# An antibody Fv against a TFIIS N-terminal domain

The starting design is an antibody Fv whose loops rest against a mostly helical face of its target, the TFIIS N-terminal domain of putative transcription elongation factor S-II from Caenorhabditis elegans.

Target sequence: EETQSLCKQVDDICNNGMESVEQCNKLLDQLSKIPMSIEIIQKTNIGIKVNMMRKKVTDDAVAKRAKNIIKDWKNVVDGK

Starting design: VH: QITLKESGPTLVKPTQTLTLTCTFSGFSLTDFLDAMSWIRQPPGKALEWLASISGIDNKSYNPSLKSRLTVTKDTSKNQVVLTMTNMDPVDTATYYCARLYGFYLDYWGQGTLVTVSS VL: DIQMTQSPSSLSTSVGDRVTITCRASQDNLKVLAWYQQKPGKAPKLLIYDASKLQSGVASRFSGSGSGTDFTFTISSLQPEDVATYFCQQINFNTLTFGQGTKLEIK

The predicted pose of the binder on its target:
Amino acid sequence: EETQSLCKQVDDICNNGMESVEQCNKLLDQLSKIPMSIEIIQKTNIGIKVNMMRKKVTDDAVAKRAKNIIKDWKNVVDGK
Amino acid sequence: QITLKESGPTLVKPTQTLTLTCTFSGFSLTDFLDAMSWIRQPPGKALEWLASISGIDNKSYNPSLKSRLTVTKDTSKNQVVLTMTNMDPVDTATYYCARLYGFYLDYWGQGTLVTVSS
Amino acid sequence: DIQMTQSPSSLSTSVGDRVTITCRASQDNLKVLAWYQQKPGKAPKLLIYDASKLQSGVASRFSGSGSGTDFTFTISSLQPEDVATYFCQQINFNTLTFGQGTKLEIK
């Protein structure tokens, strides 16, 4: 549910482009706090969406943060 | 060495259901960013994406064909299976499986021609 | 759905010539675009990803450029073995869309 709201924010960045580093960093802070599970990734597609966001943002530090979050989520999938 | 190979019938009759299997080796399909995709190409025409299935069983379908398509996988056999119902002569095409690595199709099977004819 | 408009639909030119093929996306997709080569009777082969990056093992005469909605694929000096159909591809999350293709022939 909270993850679905964050999916909409990621979609907005992917569709409309990066508005600001500050906006992206706030979103990444929220994403990093999700107690992630395979079920959440399956239901929301947040993993694919954040990977697209990573590819579409123009700031290298934001992209690296997104990449690190994706890596953490891959570990969740592997650890199950 | 990564390999992908499509198998299934080469001739089906109109209204029948097509089932195709993609058998792969040389990599594991285990996470949410990688998928196996099915693409078809009618003779002399453009490529058309049909369906994809990720390592965690997220599925996606071409919206114009979604009601006719089902994609599943059997991880223990390294296989992905496409089912397409109510085949019609316009569905005559070469059917490919290909690995979707992130955003792009980096490995393709050789394809199998499926002819739909009375 | 993102639609891809590829032009020209066919092209006939001479060995050694510079070849240019374009794709236009109906929506801004920044640099998430690939180019594939398909020789007759064969599966497509990925040549260019991220609009401009050359896939490993692909000849340096192939290049790509562009961002947003307008993308260009270039062969700097056409070789006989480059006779093929070329396709662009985009992805919107997990939905793939291909251009209509450009059939390249040698005069």

Numbering runs sequentially along each chain and follows no antibody scheme. Heavy-chain F32 lies among target I41, G47, I70, W73, K74 and V77, with heavy-chain I56 nearby against target I41, Q42 and V77. Heavy-chain F103 meets target N51, M52 and K55, while light-chain F93 covers target D11, C14, K49 and M52. Salt bridges join heavy-chain D31 to target K74 and light-chain D50 to target K55.

However plausible, all structures and binding effects here are computed predictions, not measurements. Each round alters the parent sequence, meaning the best design so far, and is judged against it.

## Nonpolar contacts in CDR-H1, CDR-L3 and CDR-H2

Round 1. If heavy-chain F32->K + light-chain F93->L were built, would it outdo the parent sequence at binding the target?

Result: Probably not; it is predicted to fall far short. Both rings make broad contacts in the parent sequence, but the variant cannot be placed reliably, so its contacts are unknown. A lysine would plausibly be costly in the largely nonpolar site of heavy-chain F32, although either substitution could be responsible.

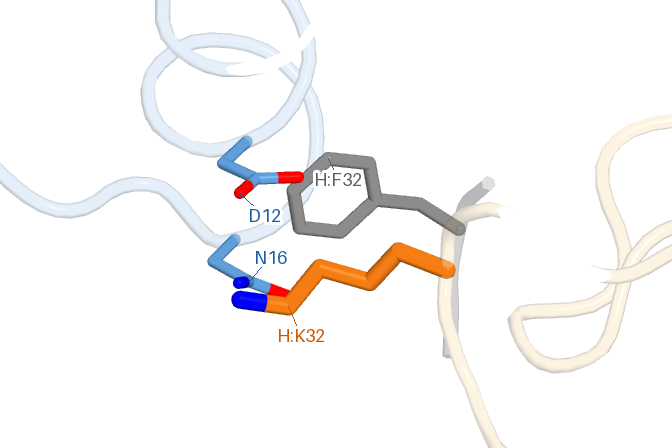
Heavy-chain F32->K, with the old binder laid onto the new pose, the old side chain in gray, the new one in orange, and target D12 and N16 in blue. The close-ups each come from a single predicted structure, whose polar contacts are dashed; only those that persist from model to model count as bonds in the text.

Round 2. Is predicted binding lost with heavy-chain I56->Q?

Result: Yes, computed binding declines steeply. Isoleucine rests on target I41, Q42 and V77 and makes a backbone hydrogen bond to Q42, whereas the glutamine variant has no trustworthy modelled position. A polar amide probably suits this greasy patch poorly.

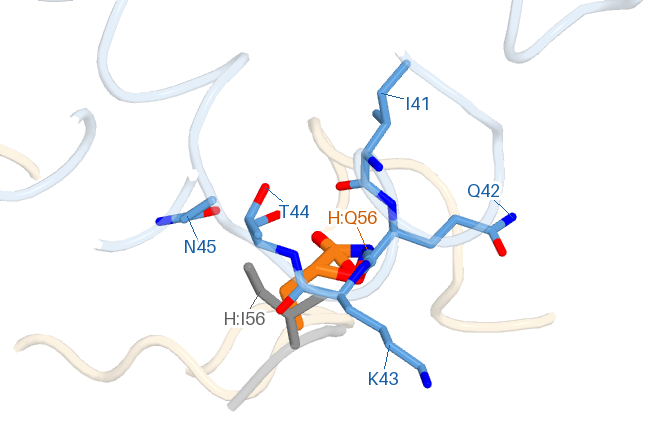
Heavy-chain I56->Q near target I41, Q42, K43, T44 and N45, with the old binder laid onto the new pose.

## CDR-H3 and CDR-L1

Round 3. Suppose you are considering ordering heavy-chain G102->D. Should you expect better or worse binding than from the parent sequence?

Result: Better; predicted binding improves, and the substitution is carried forward. Glycine has no lasting target contact, while aspartate hydrogen-bonds to target N51 and forms salt bridges with R54 and K55. A close approach between the like charges of light-chain K53 and target K55 also disappears. The gain likely comes from giving this basic patch an acidic partner.

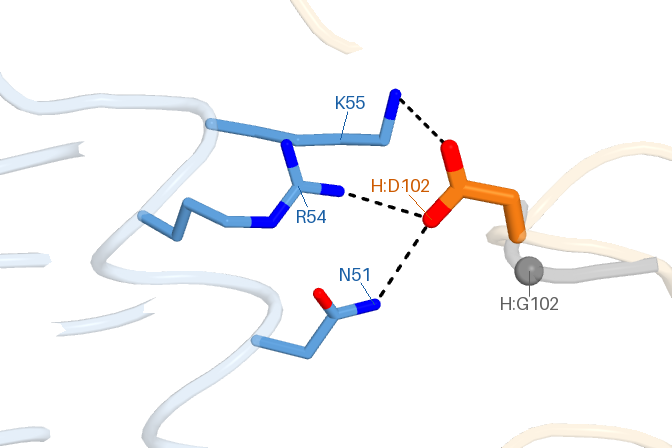
Heavy-chain G102->D with target N51, R54 and K55.

Round 4. Once built, would light-chain N29->I + L30->S beat the parent sequence?

Result: Most likely, by a slight predicted margin, and both substitutions join the parent sequence. Light-chain position 29 only grazes target K56 before and after, and serine at position 30 lies against K56 as leucine does. These contacts neither explain the gain nor show which substitution supplies it.

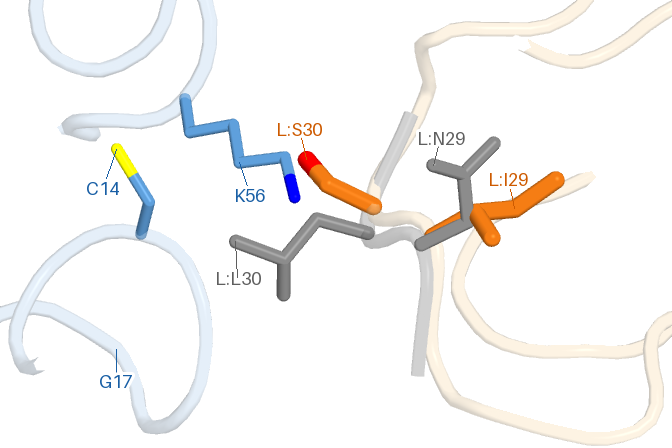
Light-chain N29->I + L30->S with target C14, G17 and K56.

## Across the heavy-chain loops

Round 5. Does heavy-chain D31->S cost any predicted binding?

Result: No, modelled binding is about the same, and the parent sequence stays. The salt bridge to target K74 gives way to a glancing touch, and contacts of heavy-chain L33 with target I48 and heavy-chain I56 with target V77 lapse. The bridge seems to add little, as is common when water competes for the charges.

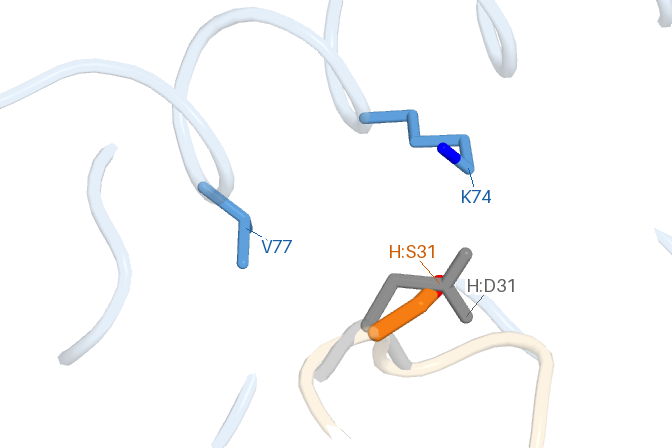
Heavy-chain D31->S with target K74 and V77.

Round 6. You could order heavy-chain L33->D + F103->G. Is it expected to bind better or worse than the parent sequence?

Result: Worse; predicted binding drops. Heavy-chain position 33 gives up target I48 and N51 and takes over the K74 salt bridge from heavy-chain D31, which now sits near the like charge of target D78. Glycine keeps none of the ring's contacts with target N51, M52 and K55. Both substitutions remove nonpolar surface, and this round alone cannot divide the blame.

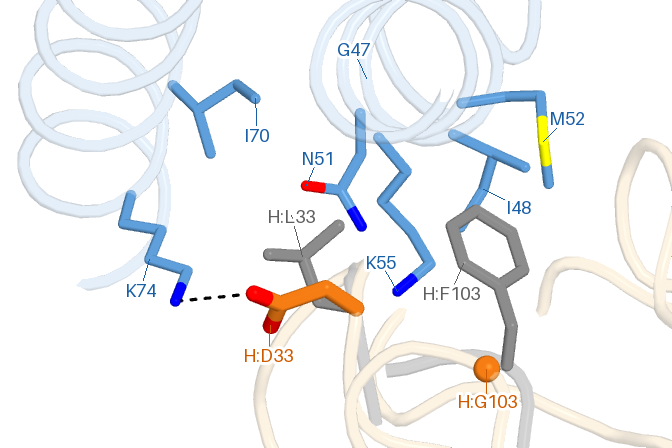
Heavy-chain L33->D + F103->G with target I48, N51, M52, K55 and K74 among the residues drawn.

Round 7. Assuming heavy-chain D31->Y were made, would it surpass the parent sequence?

Result: Probably not; they are predicted to be even, so aspartate stays. Tyrosine leans on target K74 in place of the salt bridge, and several contacts shift around target I48, K74 and V77. With serine also tolerated, this position appears to need neither a charge nor a particular size.

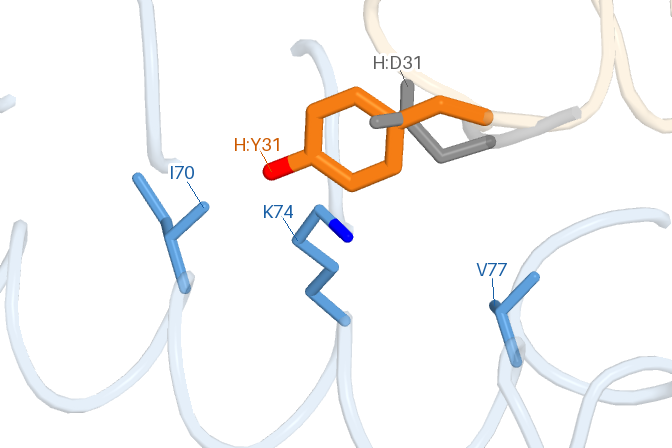
Heavy-chain D31->Y with target I70, K74 and V77.

Round 8. Is modelled binding lost with heavy-chain N58->H?

Result: No, it is predicted to be preserved, leaving the parent sequence unchanged. Asparagine touches target Q42 and hydrogen-bonds to its backbone and to N45, while histidine simply rests against N45. Either those bonds are worth little or new contacts compensate, such as those of heavy-chain F103 and light-chain F93 with target I48.

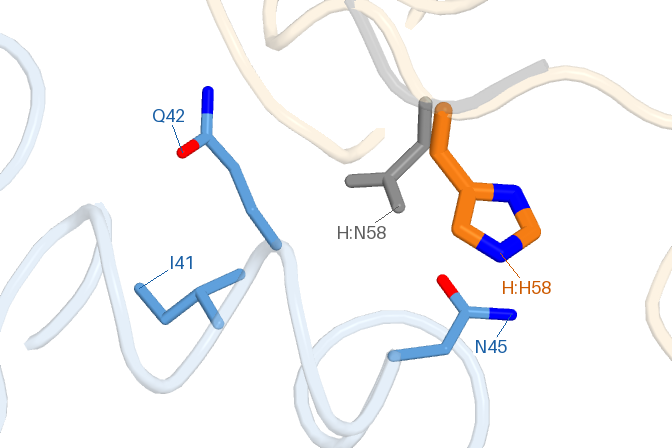
Heavy-chain N58->H with target I41, Q42 and N45.

Round 9. Before ordering heavy-chain L33->D alone, would you expect it to bind better or worse than the parent sequence?

Result: Neither; predicted binding is about the same, and leucine stays. Aspartate again trades contact with target I48 and N51 for the K74 salt bridge, at the expense of heavy-chain D31. Since that exchange is tolerated, the drop in round 6 probably stems from removing heavy-chain F103, at least in that combination.

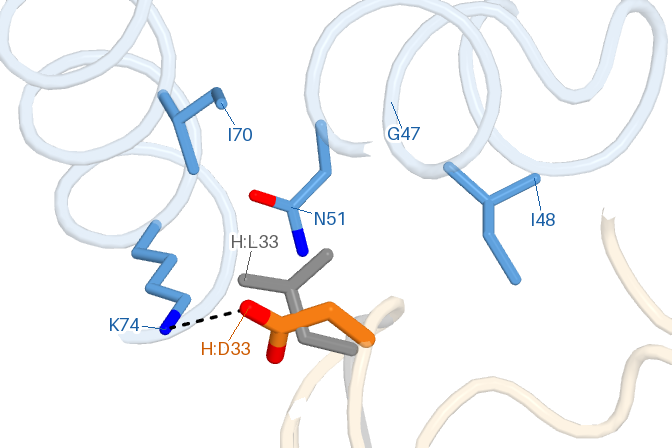
Heavy-chain L33->D with target G47, I48, N51, I70 and K74.

Round 10. Would a variant carrying heavy-chain L33->E + I56->F beat the parent sequence?

Result: Probably not; its computed binding falls short. Glutamate forms a salt bridge with target K74 but leaves I48 and N51. Phenylalanine keeps target I41 and V77 and reaches I38, yet heavy-chain F32 loses touch with target W73 and V77. The larger ring may crowd its neighbour, though glutamate is not tested alone and could contribute.

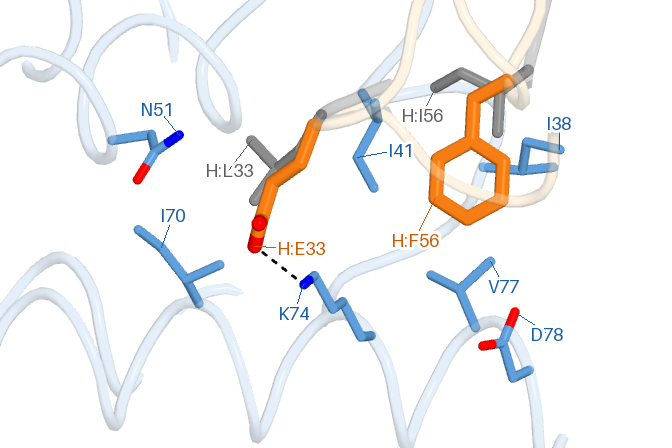
Heavy-chain L33->E + I56->F with target I38, I41, N51, K74 and V77 among the residues drawn.

Round 11. Does predicted binding suffer with heavy-chain N58->Y?

Result: No, it holds about level in the model, and the parent sequence stands. Like histidine, tyrosine lies against target N45 without the hydrogen bonds of asparagine, while light-chain N94 gains a hydrogen bond to N45. This position seems to have room for a ring.

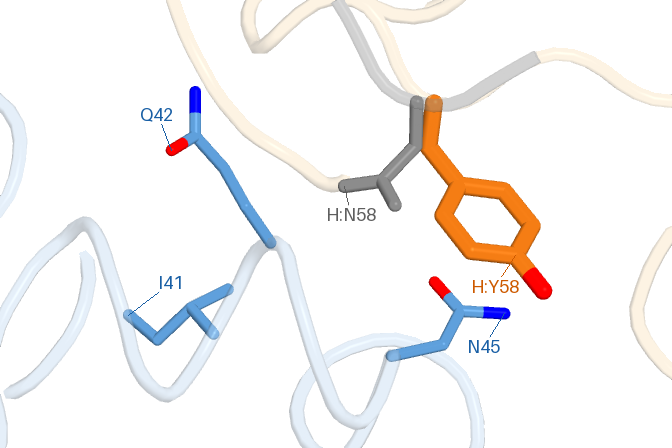
Heavy-chain N58->Y with target I41, Q42 and N45.

## CDR-L3 and the heavy-chain contacts

Round 12. You are weighing an order for heavy-chain I56->N + light-chain I91->E. Is it predicted to bind better or worse than the parent sequence?

Result: Far worse; predicted binding drops sharply. Asparagine keeps the backbone hydrogen bond to target Q42 but loses the snug fit against I41, Q42 and V77. Glutamate presses on the nonpolar target M52, which isoleucine only brushes. Either could hurt, although round 2 supports the idea that an amide is a poor replacement for heavy-chain I56.

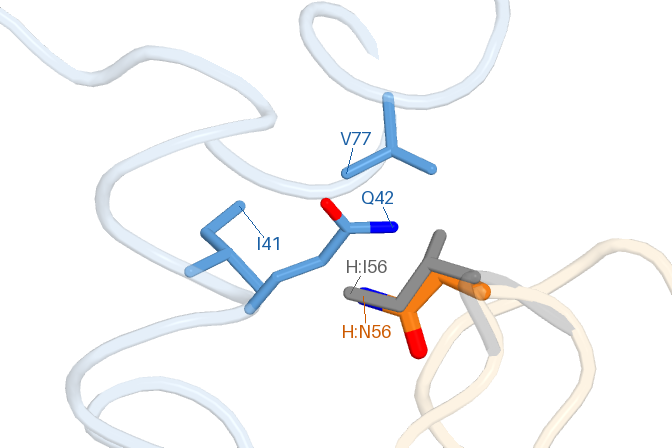
Heavy-chain I56->N with target I41, Q42 and V77.

Round 13. If heavy-chain F32->S + N58->M were built, would it outperform the parent sequence?

Result: Probably not; it is predicted to trail by a wide margin. Serine merely skims target V77 and D78, losing the ring's broad contacts, and heavy-chain L33 shifts from target I48 and N51 toward I41 and V77. Methionine touches target I41, Q42 and N45 without hydrogen bonds. Because heavy-chain position 58 tolerates other substitutions, the missing ring is the likelier cause, though it is not isolated.

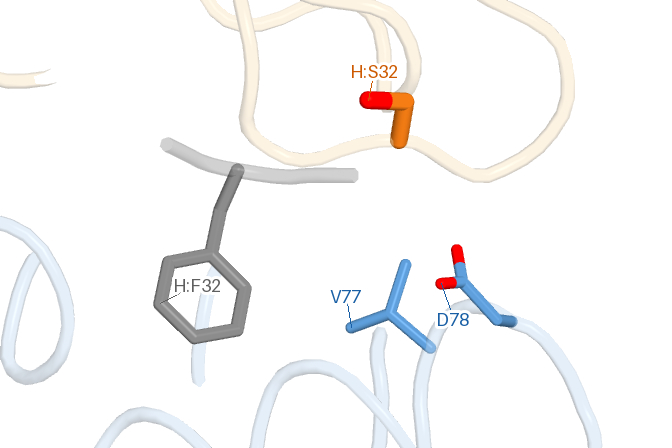
Heavy-chain F32->S near target V77 and D78, with the old binder laid onto the new pose.

Round 14. Is predicted binding lost with light-chain N94->D?

Result: No, a slight gain is predicted, and the substitution is kept. Both side chains rest on target I48, and heavy-chain N58 loses its hydrogen bond to target N45, so the contacts do not account for the gain. An added negative charge may suit this lysine-rich face at longer range.

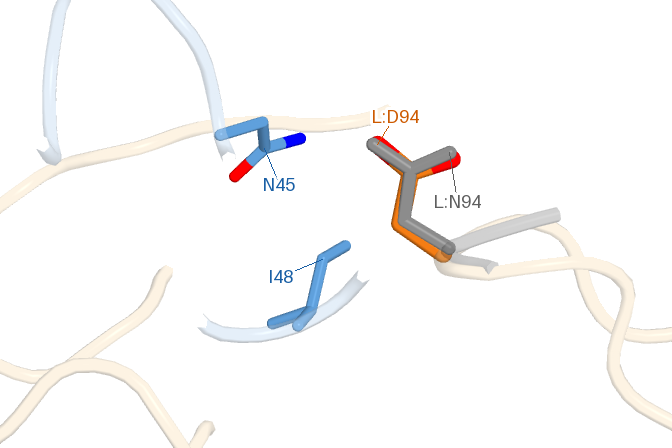
Light-chain N94->D with target N45 and I48.

## The whole interface

The best design overall combines heavy-chain G102->D with light-chain N29->I + L30->S + N94->D. It is predicted to bind far better than the starting design, and its interface is modelled with confidence.

Final design: VH: QITLKESGPTLVKPTQTLTLTCTFSGFSLTDFLDAMSWIRQPPGKALEWLASISGIDNKSYNPSLKSRLTVTKDTSKNQVVLTMTNMDPVDTATYYCARLYDFYLDYWGQGTLVTVSS VL: DIQMTQSPSSLSTSVGDRVTITCRASQDISKVLAWYQQKPGKAPKLLIYDASKLQSGVASRFSGSGSGTDFTFTISSLQPEDVATYFCQQINFDTLTFGQGTKLEIK

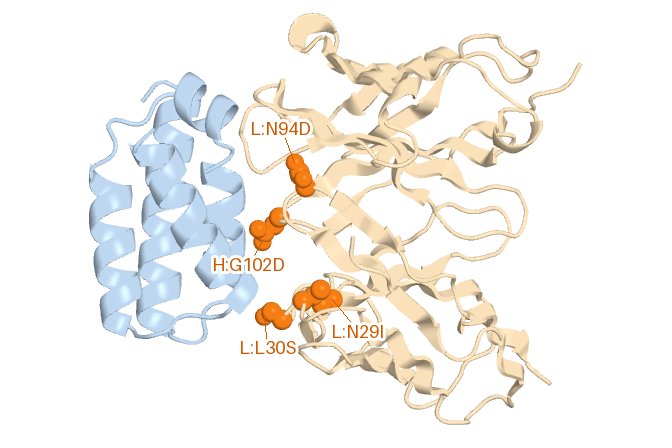
The whole final complex, with the target pale blue, the binder pale orange and the side chains that differ from the start as orange spheres.

The predictions favor a nonpolar core, with an aromatic ring at heavy-chain position 32 against target I41, I70, W73 and V77, and a branched aliphatic side chain at heavy-chain position 56 beside it. They also favor an acid at heavy-chain position 102, facing target R54 and K55, next to a ring at position 103 over target M52. The case for both rings rests on paired substitutions, and light-chain F93 looks worth keeping although its own share is unknown.

Light-chain I29 with S30, and light-chain D94, bring small predicted gains, while heavy-chain positions 31, 33 and 58 accept the single substitutions tried. The predictions argue against polar replacements for heavy-chain F32 or I56, against stripping away the heavy-chain F103 side chain and, less firmly, against extra bulk at heavy-chain position 56.